# Nanobody variants against the biopolymer transporter ExbD

The target is the biopolymer transporter ExbD from an Acidobacteriota bacterium.

Target sequence: MRNRQQSQQSRTIVIQIVWTTNGQPPALKINQENVRWEDLETRLAEIYLKRAEKVAFVRGDADVDFQYVADVIDVAHHAGVERIGLLTEQPESGGE

Starting nanobody, numbered sequentially along the chain: QVQLVESGGGLVQAGGSLRLSCAASGRTSSINLMGWFRQAQGKEREFVATIIVKVGSAYYTNSVKGRFTISRDDATNTVYLQMNSLKPEDTAIYYCAAITRLDGVVLQEPSSYNYWGQGTQVTVSS

All structures here are computed, so every effect on binding is a prediction rather than a measurement.

## V55Y + Q108V

If V55Y + Q108V is engineered into the starting binder, the target is predicted to find it a much looser partner. Originally, binder Val55 in CDR2 touches target Gln67, and Gln108 in CDR3 hydrogen-bonds to the backbone of target Ile84, which a valine side chain cannot do. The variant has no reliable placement and is discarded.

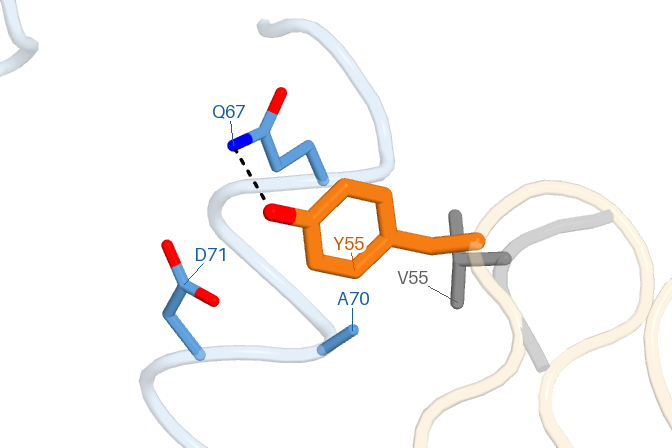
V55Y near target Gln67, Ala70 and Asp71, with the old side chain gray, the new one orange and target residues blue. Throughout, dashed lines are the polar contacts of just the one model drawn; the text follows the consensus of the predictions, so the two can differ.

## Y59F + L107Y

For Y59F + L107Y, the computed binding call is greatly weakened relative to the starting design, and the pose is unresolved. Phenylalanine lacks the hydroxyl that links binder Tyr59, in CDR2, to the backbone of target Ala70. In CDR3, tyrosine may crowd the space Leu107 fills against target Ile73 and Leu86. Neither mutation is kept.

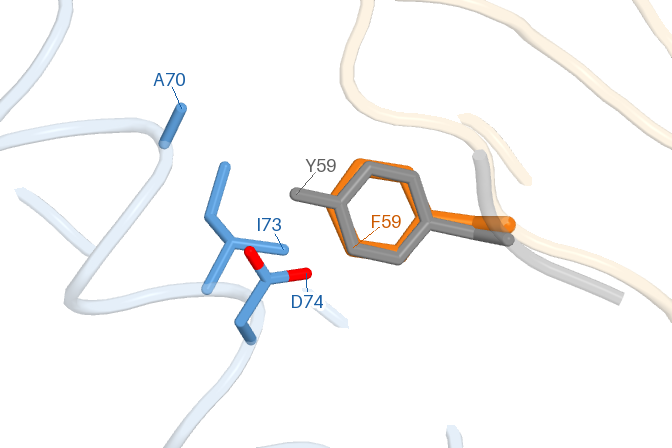
Y59F beside target Ala70, Ile73 and Asp74.

## L107A + E109I

The L107A + E109I variant is expected to bind far less strongly and is dropped. Alanine removes most of binder Leu107's hydrophobic surface, while isoleucine cannot form Glu109's salt bridge with target Arg83. Either loss could explain why no dependable complex emerges.

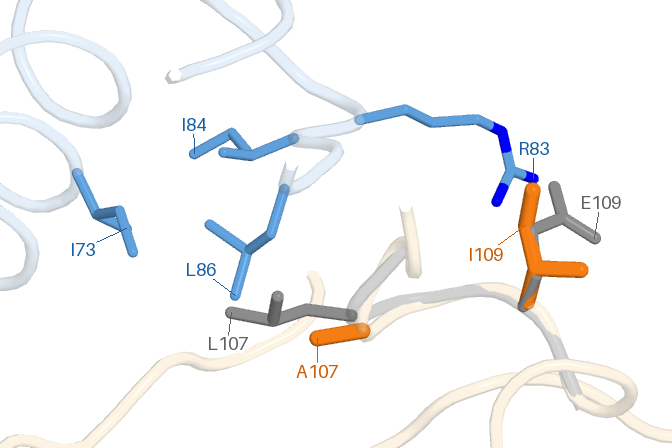
L107A + E109I laid onto the earlier design's pose, with target Ile73, Arg83, Ile84 and Leu86.

## G104M + E109W

For the G104M + E109W variant, predicted binding deteriorates sharply, and its position on the target is uncertain. Binder Gly104, in CDR3, forms a backbone hydrogen bond with target Leu86, and a side chain might disturb that geometry. Tryptophan also removes the charge facing target Arg83. The starting design stays.

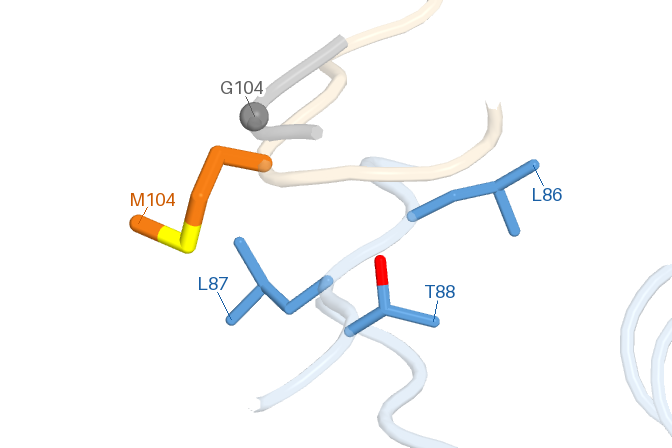
G104M near target Leu86, Leu87 and Thr88.

## S57I + V106F

The S57I + V106F variant binds the target much worse, according to the prediction, and is set aside. Binder Ser57, in CDR2, only grazes target Ala70, whereas Val106 in CDR3 rests on target Phe57, Arg83 and Gly85. A ring may be too large there, though no trustworthy pose is available to show it.

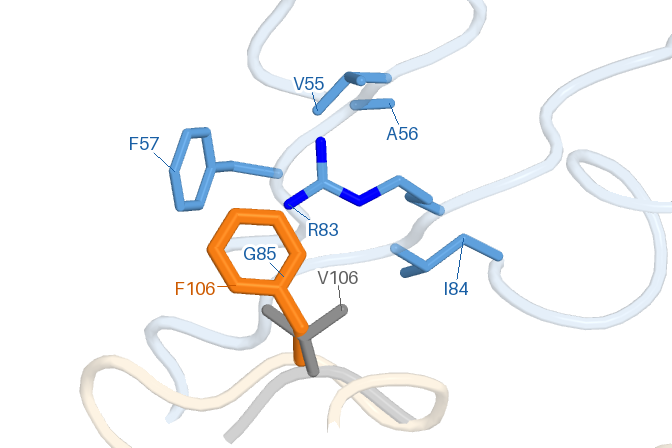
V106F with nearby target residues, including Phe57, Arg83 and Gly85.

## Y59D + E109A

If Y59D + E109A is introduced, the target is expected to find the binder a far looser partner. Aspartate replaces a ring lying against target Ile73 and Asp74, and might repel the latter. Alanine gives up the salt bridge to target Arg83. The docking is indeterminate, and both mutations are rejected.

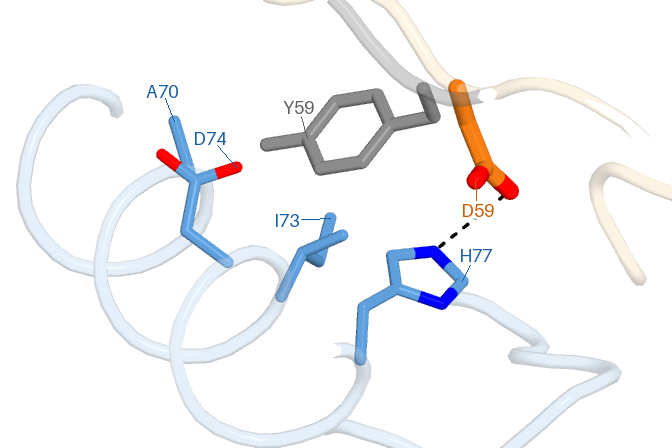
Y59D near target Ala70, Ile73, Asp74 and His77.

## V55H + Q108Y

With V55H + Q108Y, the predicted binding call is much weaker than for the starting design, which is retained. Rings replace binder Val55, beside target Gln67, and Gln108, beside target Arg83 and Ile84. Added bulk or the loss of glutamine's hydrogen bond may be responsible, but the modelled arrangement is too uncertain to say.

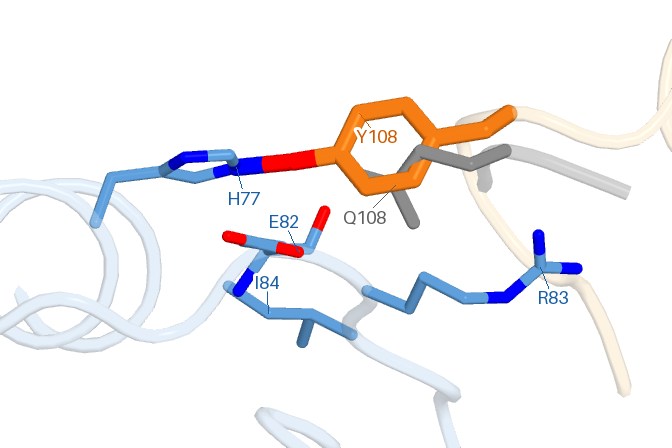
Q108Y near target His77, Glu82, Arg83 and Ile84.

## V55I + V106L

The V55I + V106L variant is predicted to bind less strongly and is not adopted. Both mutations add one carbon to a hydrophobic side chain, yet the pose becomes unreliable. Leucine lacks valine's branch next to the backbone, a feature that favors extended strands and may suit binder position 106.

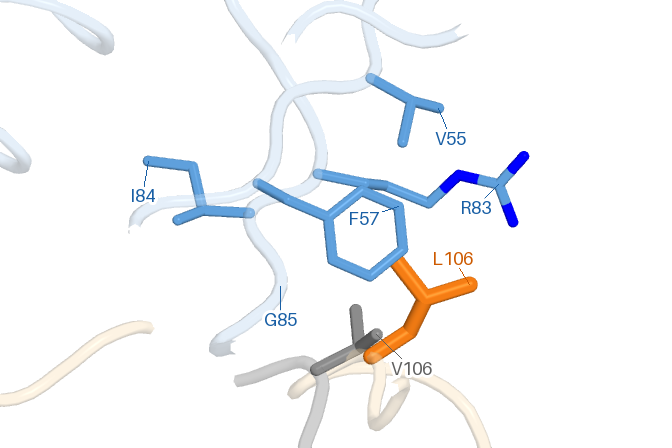
V106L with nearby target residues, including Phe57, Arg83 and Gly85.

## Q108N + E109D

For the Q108N + E109D variant, computed binding deteriorates greatly, and no clear binding mode remains. Each side chain keeps its functional group but becomes one carbon shorter, suggesting that reach toward target Ile84, Arg83 or both matters. The starting design is still the best so far.

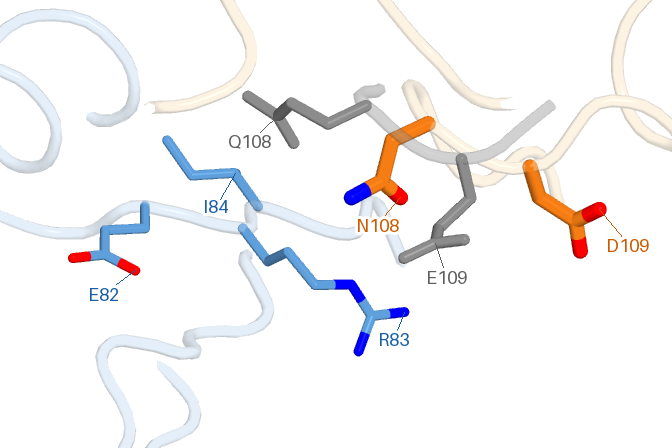
Q108N + E109D beside target Glu82, Arg83 and Ile84.

## V55P + G104F

The V55P + G104F variant binds the target far worse in the model and is discarded. Proline constrains CDR2 near target Gln67, while phenylalanine replaces the flexible glycine bonded to target Leu86. Either could distort its loop, although the binder cannot be placed with any certainty.

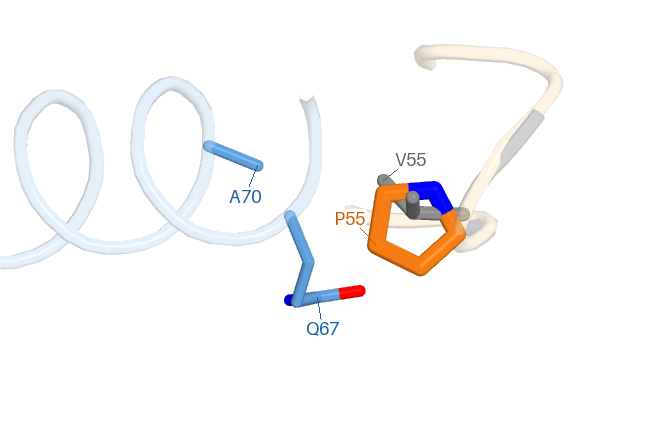
V55P laid onto the earlier design's pose, near target Gln67 and Ala70.

## Y59L + V106I

If Y59L + V106I is engineered into the binder, the target is predicted to find it a much tighter partner. Binder Leu59 gives up tyrosine's contacts with target Ala70, Ile73 and Asp74 and leans on His77 instead. Ile106 still touches target Phe57, Arg83 and Gly85, keeping valine's branching while adding a carbon that may fill the site better. Binder Lys54 also gains contact with target Phe66. Both mutations are carried forward in the new best design.

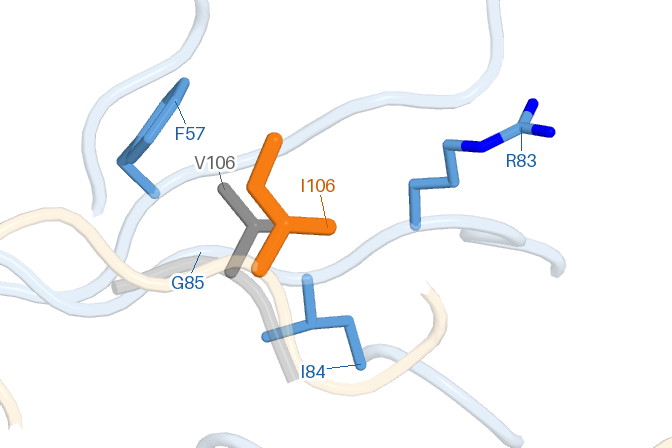
V106I against target Phe57, Arg83, Ile84 and Gly85.

## L59Y + R101Y

For L59Y + R101Y, the computed binding call is weakened relative to the best design so far, which stands. Binder Tyr59 regains its original contacts but leaves target His77. The backbone hydrogen bond from binder Tyr60 to His77 disappears, as does the Lys54 contact with target Phe66. Position 101 in CDR3 makes no consistent contact as either residue, so the reversion is the likelier cause.

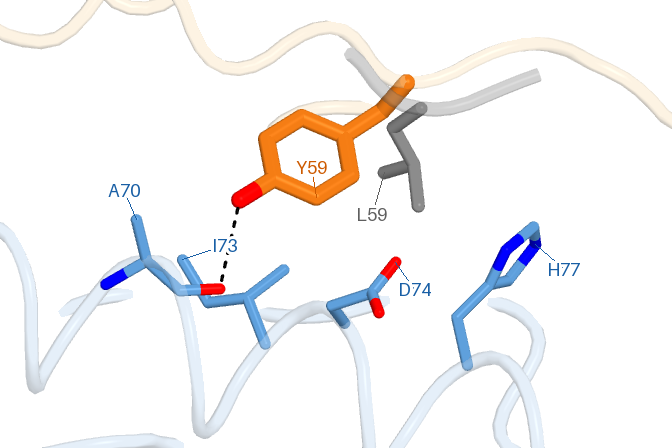
L59Y beside target Ala70, Ile73, Asp74 and His77.

## I52Y + E109Y

The I52Y + E109Y variant is expected to bind much less strongly and is dropped. Binder Ile52, in CDR2, sits against target Phe66 and Ala70, where tyrosine may not fit. The salt bridge to target Arg83 is again sacrificed, and the model settles on no credible complex.

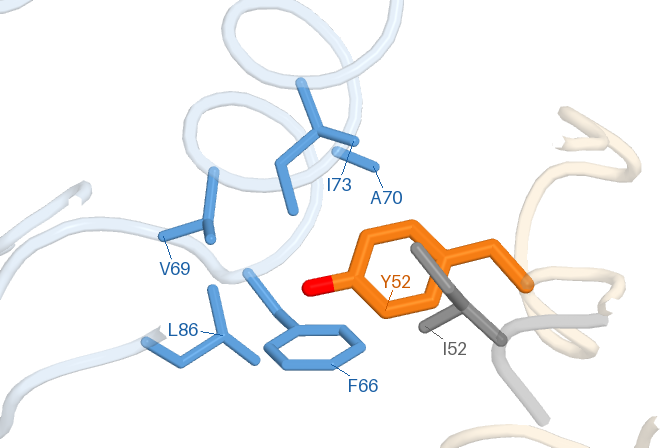
I52Y with nearby target residues, including Phe66, Ala70 and Ile73.

## L59A + I106V

For the L59A + I106V variant, predicted binding deteriorates steeply, so Leu59 and Ile106 stay. Both mutations trim hydrophobic contacts, and the interface is no longer defined. This sequence differs from the starting design only at binder position 59, suggesting that alanine is too small to engage the target helix there.

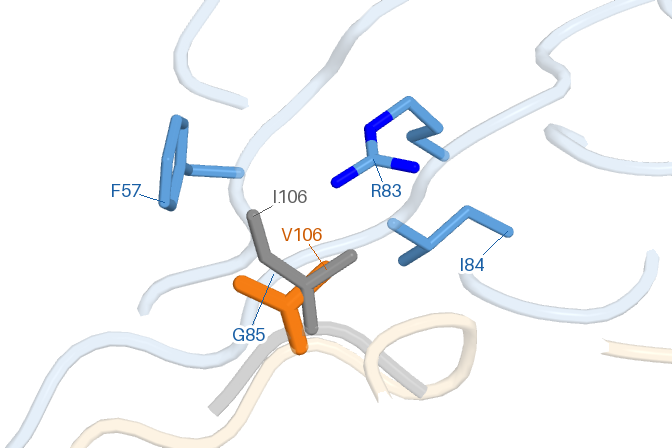
I106V near target Phe57, Arg83, Ile84 and Gly85.

## L59Y + V105I

The L59Y + V105I variant binds the target worse, as modelled, and is not kept. Binder Ile105, in CDR3, preserves valine's backbone hydrogen bond and side-chain contact with target Leu86, while Tyr59 again abandons target His77. Two setbacks sharing L59Y suggest that leucine suits this position better, although neither isolates it.

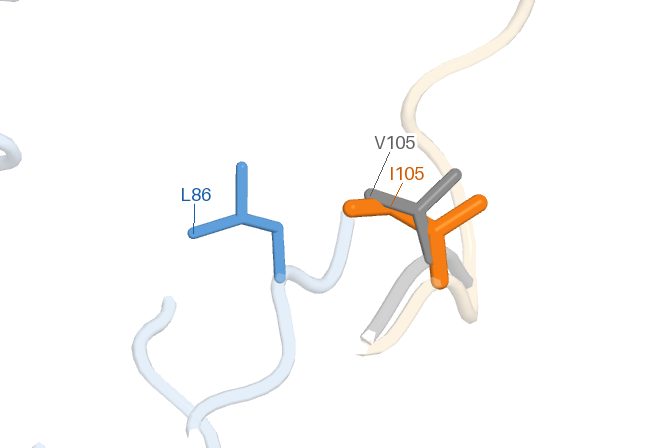
V105I beside target Leu86.

## V105I + I106F

If V105I + I106F is introduced, the target is expected to find the binder a much looser partner. Binder Ile105 keeps its hold on target Leu86. Phe106 retains isoleucine's contacts and adds target Ile84, which binder Leu107 now also rests against. These contacts do not explain the decline, though the ring may strain the local fit. Both mutations are rejected.

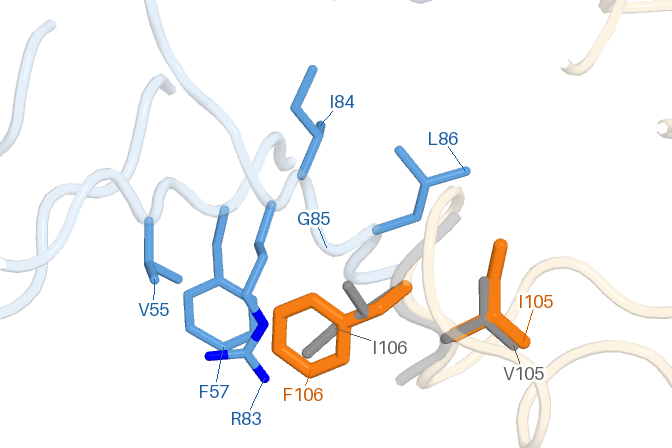
V105I + I106F with nearby target residues, including Phe57, Arg83, Ile84 and Leu86.

## D103M + N114Q

With D103M + N114Q, the predicted binding call is improved relative to the best design so far. Binder Met103 loses aspartate's hydrogen bond to target Thr88 but stays against it, perhaps benefiting from a larger nonpolar surface. Position 114, also in CDR3, has no lasting contact before or after. Binder Ile52 gains target Ile73 and Val55 gains Ala70, while Lys54 leaves Phe66. Both mutations are carried forward, with their separate contributions unknown.

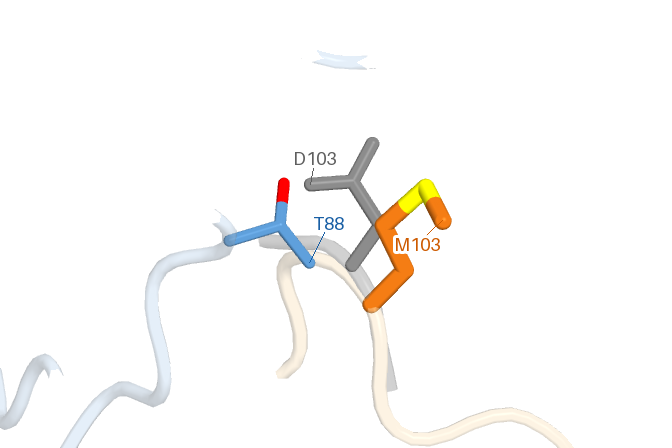
D103M beside target Thr88.

## S57L + V105A

The S57L + V105A variant is predicted to bind more strongly and becomes the best design so far. Binder Ser57 has no steady contact, whereas Leu57 covers target Ala70, Ile73 and Asp74, plausibly burying more of the helix. Ala105 loses its side-chain contact with target Leu86 but keeps the backbone hydrogen bond, which may matter more. Binder Glu109 gains close contact with target Arg83, and Ile52 leaves Ala70.

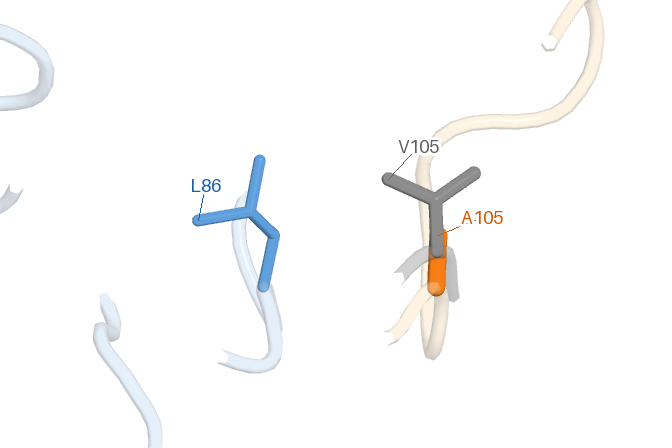
V105A beside target Leu86.

## L57D + E109Y

For the L57D + E109Y variant, computed binding deteriorates severely, with no convincing pose. Aspartate replaces binder Leu57's hydrophobic contact with a negative charge near target Asp74, and tyrosine removes the salt bridge to target Arg83. Either could account for the loss, and neither is kept.

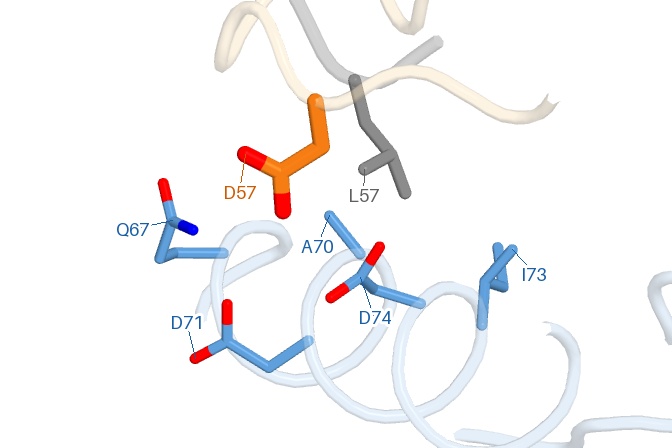
L57D near target Gln67, Ala70, Asp71, Ile73 and Asp74.

## The final design

The best design overall carries S57L + Y59L + D103M + V105A + V106I + N114Q. It has a confidently modelled interface and is predicted to bind far better than the starting nanobody.

Final sequence: QVQLVESGGGLVQAGGSLRLSCAASGRTSSINLMGWFRQAQGKEREFVATIIVKVGLALYTNSVKGRFTISRDDATNTVYLQMNSLKPEDTAIYYCAAITRLMGAILQEPSSYQYWGQGTQVTVSS

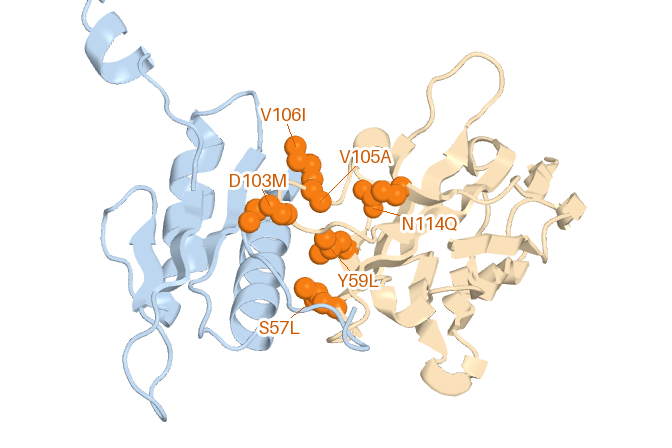
The final complex, with the target pale blue, the binder pale orange and side chains that differ from the start as orange spheres.

## What the target wants from a binder

Along the target helix from Phe66 to His77, the predictions favor aliphatic side chains in CDR2. Binder Ile52 meets target Phe66 and Ile73, Val55 meets Gln67 and Ala70, Leu57 covers Ala70, Ile73 and Asp74, and Leu59 lies against Ile73 and His77. The backbone of binder Tyr60 adds a hydrogen bond to His77.

Along the target strand, they favor CDR3 backbone pairing, from binder Gly104 and Ala105 to target Leu86 and from Leu107 to Ile84. Position 105 can be small, while 106 fares best as isoleucine, against target Phe57, Arg83 and Gly85. Binder Leu102 and Leu107 supply hydrophobic contact around target Leu86, and Met103 extends over Leu87, Thr88 and Glu89. Longer polar side chains are favored at the other end, where binder Gln108 bonds to the backbone of target Glu82 and Ile84, and Glu109 pairs with Arg83.

Because every variant carries two mutations, most single-position preferences remain inferences. On the binder, the predictions argue against rings at 52, 55, 106 and 107, aspartate at 57 or 59, alanine at 59, bulky replacements for Gly104, and shortening or replacing Gln108 and Glu109.